# A minibinder against an AsnC family regulator

The binder covers a surface made of a helix, a neighbouring strand and the loop that joins them. This surface belongs to an AsnC family transcriptional regulator from Actinomycetota, possibly a single domain of it. Every structure and outcome here is computed, and none is measured.

Target: MITGYRATVDLRALNRPVQALLAVRIRPPSREVIEGFKTYLMTLPEVLSVYVVAGSDDFLVHVAVPDVDRLHAFLMDRFSGRREVVDFRSSIIYQHVAGEAIAPLE

Starting binder: SAEERRERFLELMARGVPVHFRRDPRSGRFHAILEVPPDISEEEAEEAVELLRSRGFDASVRRLN

In silico complex, binder last:
Amino acid sequence: MITGYRATVDLRALNRPVQALLAVRIRPPSREVIEGFKTYLMTLPEVLSVYVVAGSDDFLVHVAVPDVDRLHAFLMDRFSGRREVVDFRSSIIYQHVAGEAIAPLE
Amino acid sequence: SAEERRERFLELMARGVPVHFRRDPRSGRFHAILEVPPDISEEEAEEAVELLRSRGFDASVRRLN
């Protein structure tokens, strides 16, 4: 069952060539706080996708921005003011390689 | 220069040097920590820290063993 179609977008053509993955820890990790932060992230134009995860972190956030200065401004402006965010790590993404086929696994 | 600092920062990130941001419970401000492996020189680490400070972060280096 195909649920949709998506085009591959050249982020450089959109002036967003710098990508980062942010591993974020929320406190308290209650349903209400996690849902609120998820909703907040979905309003941010820098955010490409959001993963709600189990483990030491609560979110993985994929962002794309014009350059490193804009990445740091995003972190300062969008994350520093959120009281529920107590900890995060940023990693620059230097390569993304997509899988070729989606098939059921045994 | 500012451009040289940006390039140094990207070089450190490419070598797998993460930036860890932790909220200081006393001040409520984030402190940025560069966790550097032993093969990164003090001078290289300090250049990257200065970039973070120029963007308004409190920033420091933590050396890994």

The binder has 65 residues, so higher numbers always belong to the target, and lower ones to the binder unless stated otherwise. Each step makes one or more swaps in the reference, the best design so far.

## The central strand and the flanking helices

In the binder's first strand, Phe21 packs against Leu75 and Phe88 and pairs its backbone with Phe88. True or false: F21L changes predicted binding very little.

Result: False; predicted binding deteriorates. The model cannot place this variant with confidence, so its contacts are unknown. Leucine is also hydrophobic, but may be too small to replace the ring.

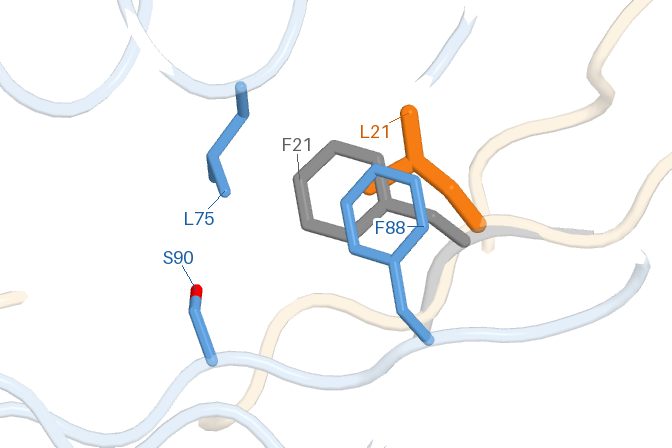
F21L near the target's Leu75, Phe88 and Ser90, with the old side chain gray, the new one orange and target residues blue. The close-ups each come from a single predicted structure, whose polar contacts are dashed; the text follows the consensus of the predictions, so the two can differ.

Arg55, in the binder's second helix, rests on His72. Relative to the reference, is the R55F variant a tighter or a looser binder?

Result: Neither; predicted affinity about matches the reference, which stays. Phe55 touches Val68 and Asp69 as well as His72. The wider packing may only offset the loss of a polar group near Asp69.

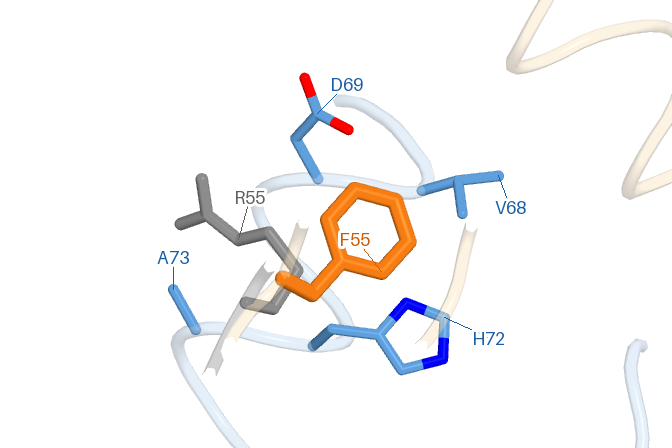
R55F with the target's Val68, Asp69, His72 and Ala73.

Ala14, in the first helix, lies against Tyr94. Does A14Q weaken or strengthen the association?

Result: In the model it does neither, and alanine stays. Gln14 touches the same tyrosine and finds no new partner, so its extra length appears to add little.

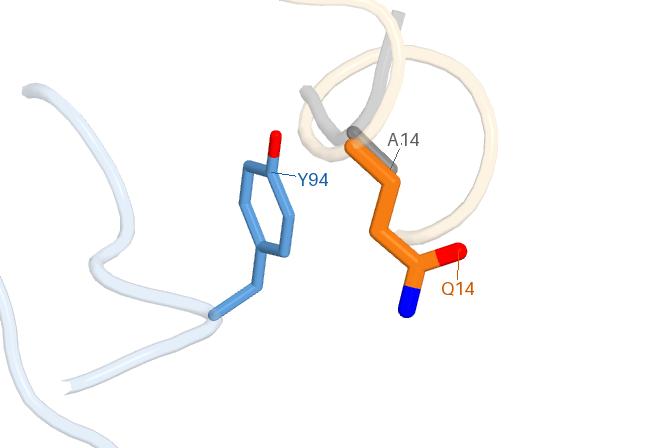
A14Q beside the target's Tyr94.

## The loop and strands beside the target's helix

Phe57, in the loop after the second helix, packs on His72 and Met76. What's the likely effect of F57W?

Result: Likely a gain in binding, and this variant becomes the reference. Trp57 hydrogen-bonds to His72 and lies against Leu75, Met76 and Ser80. The larger indole ring probably suits this spot because it covers more of the helix while offering an NH to the histidine.

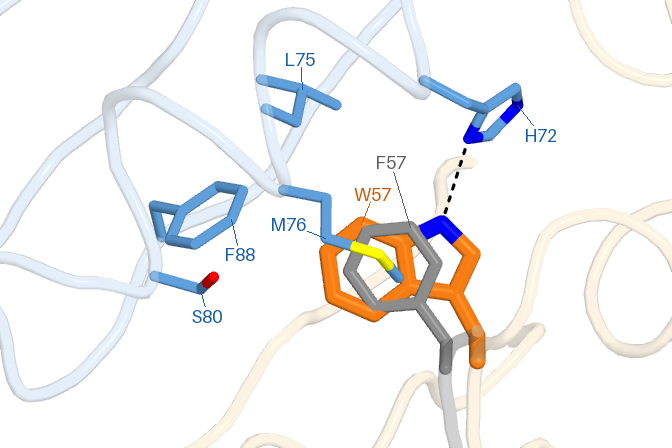
F57W with the target's His72, Leu75, Met76, Ser80 and Phe88.

Arg6 in the first helix forms a salt bridge with Asp69. His20 in the first strand hydrogen-bonds to Asp87 and touches Arg89, while Phe30 in the second strand covers Ser80, Val85, Val86 and Phe88. With R6H, H20R and F30Y together, is binding tightened or loosened?

Result: Loosened, by the look of the prediction, and no reliable bound arrangement emerges. A lost salt bridge, a positive charge beside Arg89 or a hydroxyl in a largely hydrophobic patch could each contribute.

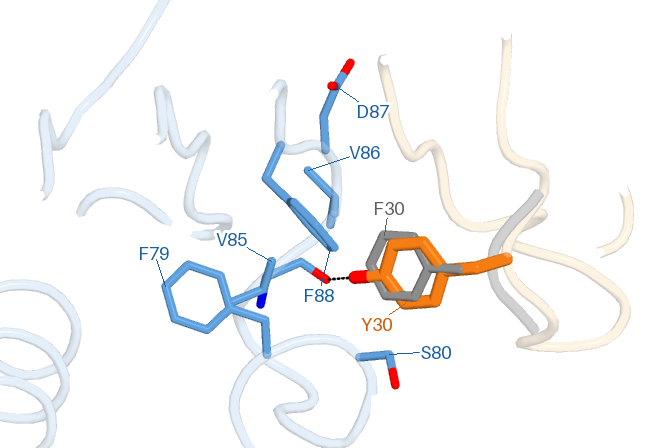
F30Y with the target's Phe79, Ser80 and Val85 through Phe88.

Arg23, in the first strand, hydrogen-bonds to the backbone of Ser80, Arg82 and Val85, and both pairs with and packs on Val86. Consider R23L together with R6K and F30Y, at the salt bridge and patch just described. Do they raise, lower or preserve binding?

Result: They lower predicted binding greatly, again leaving the placement uncertain. Leucine cannot make arginine's side-chain hydrogen bonds, though the blame cannot be assigned to one swap. F30Y appears in both triple variants but is not tested alone.

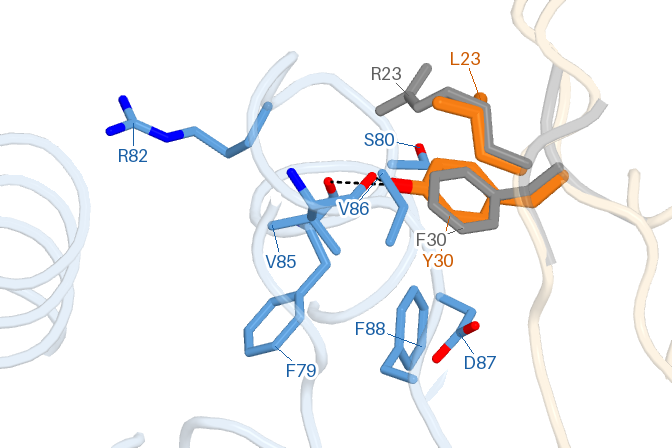
F30Y and R23L with the target's Phe79, Ser80, Arg82 and Val85 through Phe88.

## Around Asp69 and His72

In the current reference, Arg55 forms a salt bridge with Asp69 besides resting on His72. True or false: R55Y changes predicted binding very little.

Result: False; predicted binding improves, and Tyr55 joins Trp57 in the reference. It packs on Val68, Asp69 and His72 and hydrogen-bonds to Asp69, while Leu10 picks up the target's Val18. Phenylalanine touched the same residues without a gain, which points to the hydroxyl, although that swap was made before Trp57 was present.

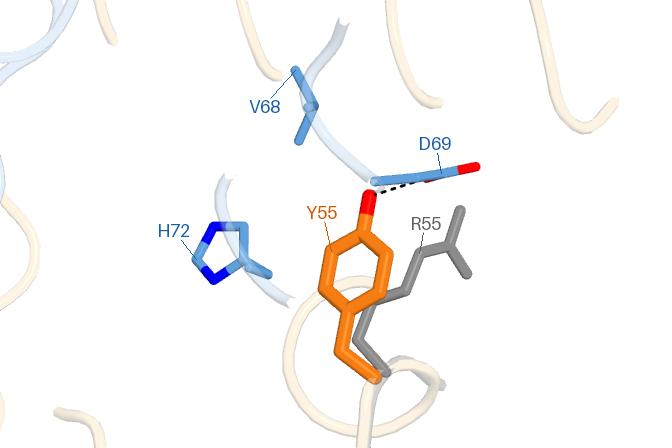
R55Y with the target's Val68, Asp69 and His72.

Tyr55 and Trp57 now line the target's helix, and His20 still bonds to Asp87. Is a variant carrying H20Y, Y55M and W57L a tighter or a looser binder than the reference?

Result: Much looser in the prediction, with no dependable model of the complex. Removing both rings and their hydrogen-bonding groups is a plausible cause, but H20Y may contribute too.

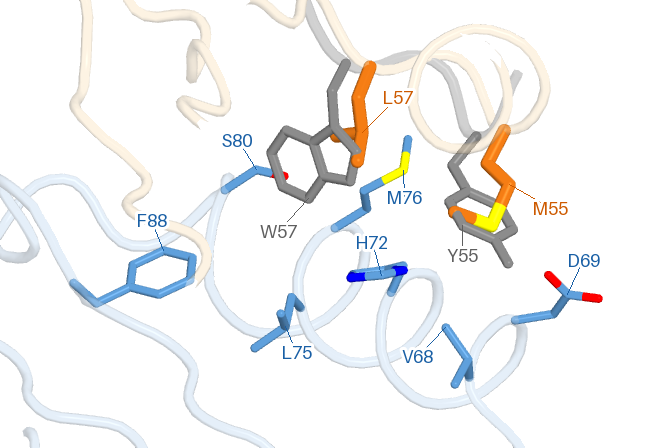
Y55M and W57L with the target's Val68, Asp69, His72, Leu75, Met76, Ser80 and Phe88.

## Along the paired strands

Arg23 still reaches the backbone of Ser80, Arg82 and Val85. Does R23W alone weaken or strengthen the association?

Result: It weakens the modelled association. Trp23 keeps the pairing and packing with Val86 but loses the other hydrogen bonds. Backbone carbonyls at the end of a helix suit arginine's positive, many-donor tip, and bulk seems a poor substitute.

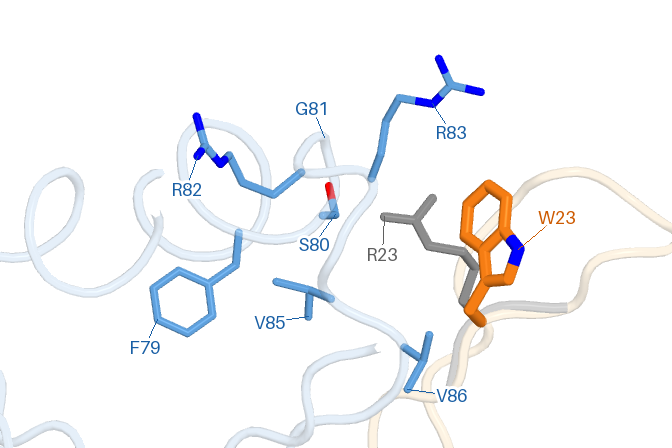
R23W with the target's Phe79 through Arg83, Val85 and Val86.

Phe9 in the first helix touches Val68. In the first strand, Pro18 touches Arg89, and His20 contacts both Asp87 and Arg89. What's the likely effect of F9Y, P18T and H20L together?

Result: Likely a large gain in binding, and all three swaps enter the reference. Tyr9 keeps Val68 and adds a hydrogen bond to His72. Thr18 touches Arg89 and Ser91, while Leu20 gives up Asp87 and packs on Arg89. The new hydrogen bond may help, as may threonine's greater liking for strands than proline's, but no swap can be credited separately.

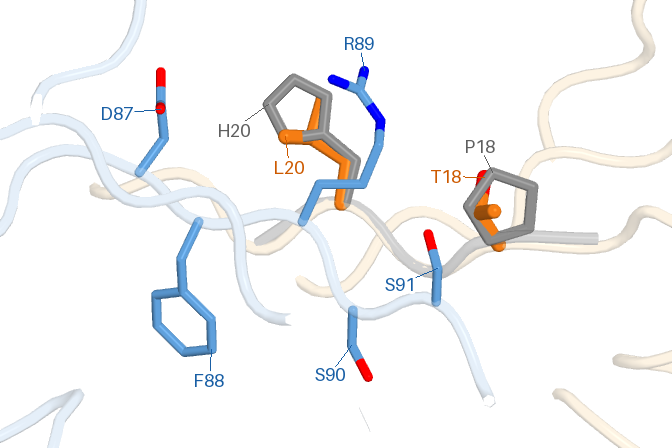
H20L and P18T with the target's Asp87 through Ser91.

Val19, in the same strand, pairs with Ser90 through its backbone. With V19Y, is binding tightened or loosened?

Result: Greatly loosened, according to the model. The backbone bond survives, but Thr18 loses Arg89 and Ser91, and Leu10 loses the target's Val18. New first-helix contacts with Asp67, Asp69 and His72 do not compensate. The large ring may shift how the binder sits.

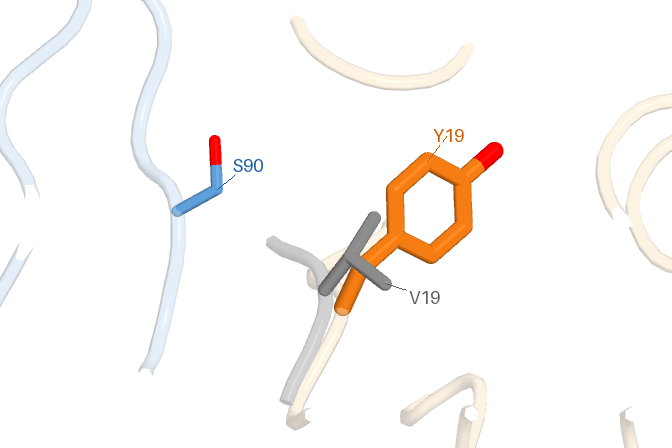
V19Y beside the target's Ser90.

## The hydrophobic middle and its rim

Gly56, in the loop between Tyr55 and Trp57, only grazes Met76. Consider G56I. Does it raise, lower or preserve binding?

Result: It lowers predicted binding sharply. Ile56 does pack on Met76, and a few contacts appear elsewhere, but Trp57 loses its bond to His72 and its hold on Leu75 and Met76. Glycine probably permits a backbone shape, or leaves room, that the tryptophan needs.

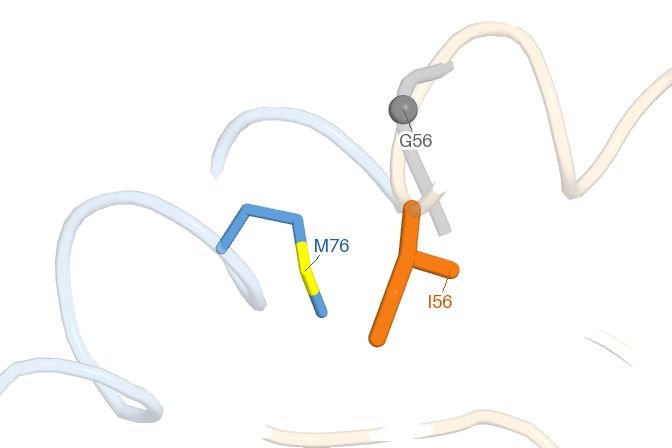
G56I beside the target's Met76.

Leu20 rests on Arg89, Phe21 on Leu75 and Phe88, and Arg23 bonds to the target's backbone. True or false: L20A, F21V and R23M together change predicted binding very little.

Result: False; predicted binding deteriorates badly. Ala20 hardly reaches the target, Val21 loses Leu75, and Met23 keeps only Val86. Phe30 also loses Val86 and Phe88, though Arg22 gains Asp87. The backbone pairing at positions 21 and 23 persists, suggesting that it is not enough without the side chains.

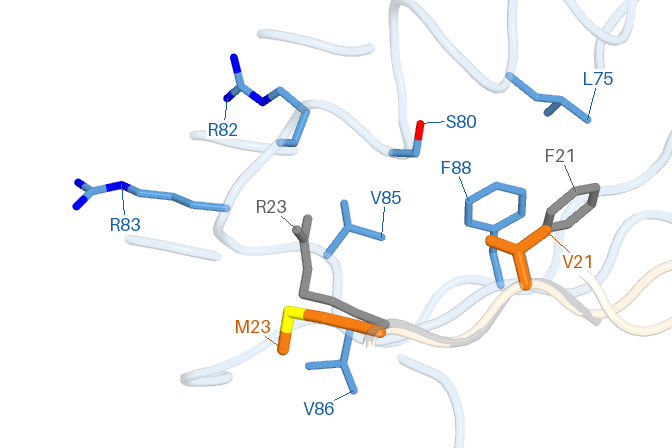
F21V and R23M with the target's Leu75, Ser80, Arg82, Arg83, Val85, Val86 and Phe88.

Leu51, in the second helix, now just brushes Val68. Is the L51I variant a tighter or a looser binder than the reference?

Result: Neither; computed affinity is about the same, and leucine stays. Ile51 makes no lasting contact with the target, and a little extra packing elsewhere brings no clear benefit. The position seems peripheral.

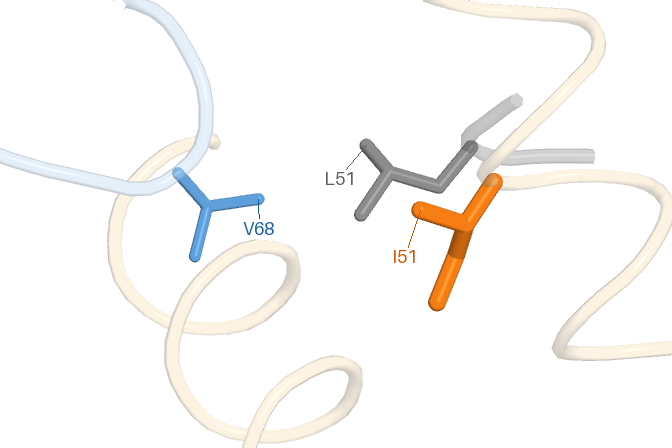
L51I near the target's Val68.

Ala14 touches Tyr94, Thr18 touches Arg89 and Ser91, and Tyr55 hydrogen-bonds to both the side chain and backbone of Asp69. Do A14L, T18R and Y55F together weaken or strengthen the association?

Result: They weaken it in the model. Leu14 adds a backbone hydrogen bond to Tyr94, but Arg18 has no stable partner, and Phe55 keeps its packing without the bonds to Asp69. Other contacts shift, with Trp57 leaving Ser80. The loss fits a useful hydroxyl at position 55, although arginine near Arg89 could also be responsible.

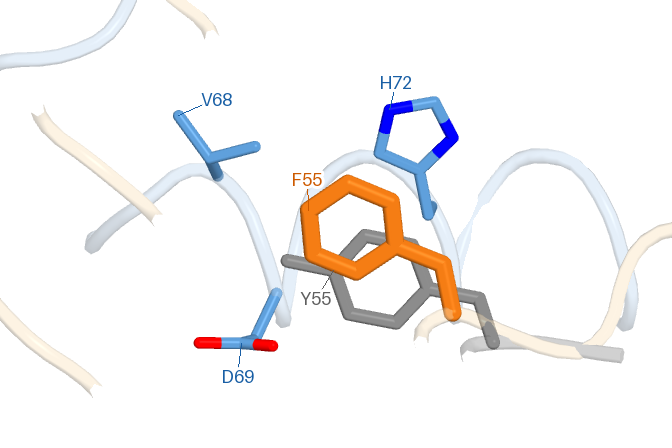
Y55F with the target's Val68, Asp69 and His72.

Glu35, in the second strand, forms a salt bridge with Arg89. What's the likely effect of E35K?

Result: Likely a loss in binding. Lys35 scarcely meets Arg89, and Thr18 loses Arg89 and Ser91. Reversing the charge presumably turns attraction into repulsion and unsettles the neighbouring packing.

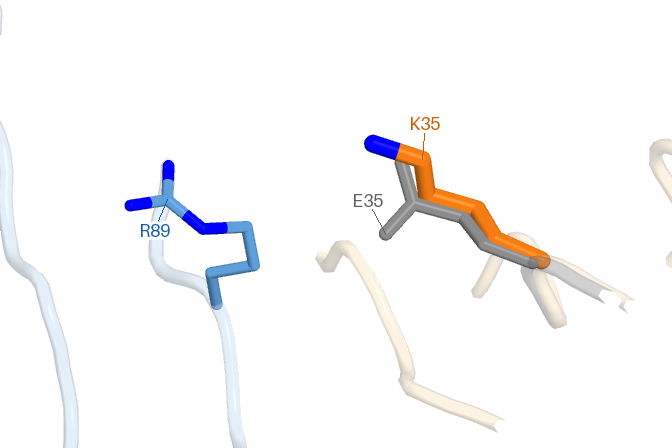
E35K beside the target's Arg89.

## What this target wants from a binder

The best design carries F9Y, P18T, H20L, R55Y and F57W. It is predicted to bind far better than the starting binder, with a confidently modelled interface.

Final binder: SAEERRERYLELMARGVTVLFRRDPRSGRFHAILEVPPDISEEEAEEAVELLRSYGWDASVRRLN

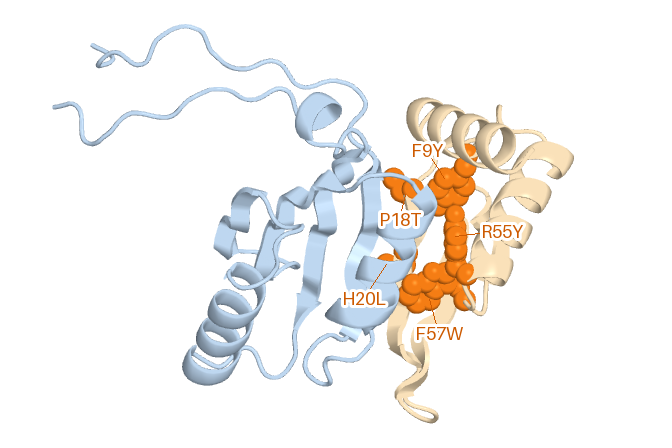
The whole final complex, with the target pale blue, the binder pale orange and the side chains that differ from the start as orange spheres.

Along the target's strand, the predictions favor backbone pairing through binder positions 19, 21 and 23. They prefer a compact valine at 19, phenylalanine at 21 against Leu75 and Phe88, and arginine at 23 to bond with the nearby backbone. Arg89 suits an acidic partner at 35, with Thr18 and Leu20 alongside.

Along the target's helix, they favor aromatic rings that also hydrogen-bond: Tyr55 to Asp69 and Trp57 to His72. Tyr9 fits this pattern, but its benefit is seen only together with Thr18 and Leu20. Arg6 and Phe30 make contacts worth keeping, though neither was changed alone, while positions 14 and 51 tolerate the single swaps tried.

The predictions argue against shrinking Phe21, removing the hydrogen bonds of Arg23, adding bulk at Val19 or Gly56, and placing a positive charge at 35.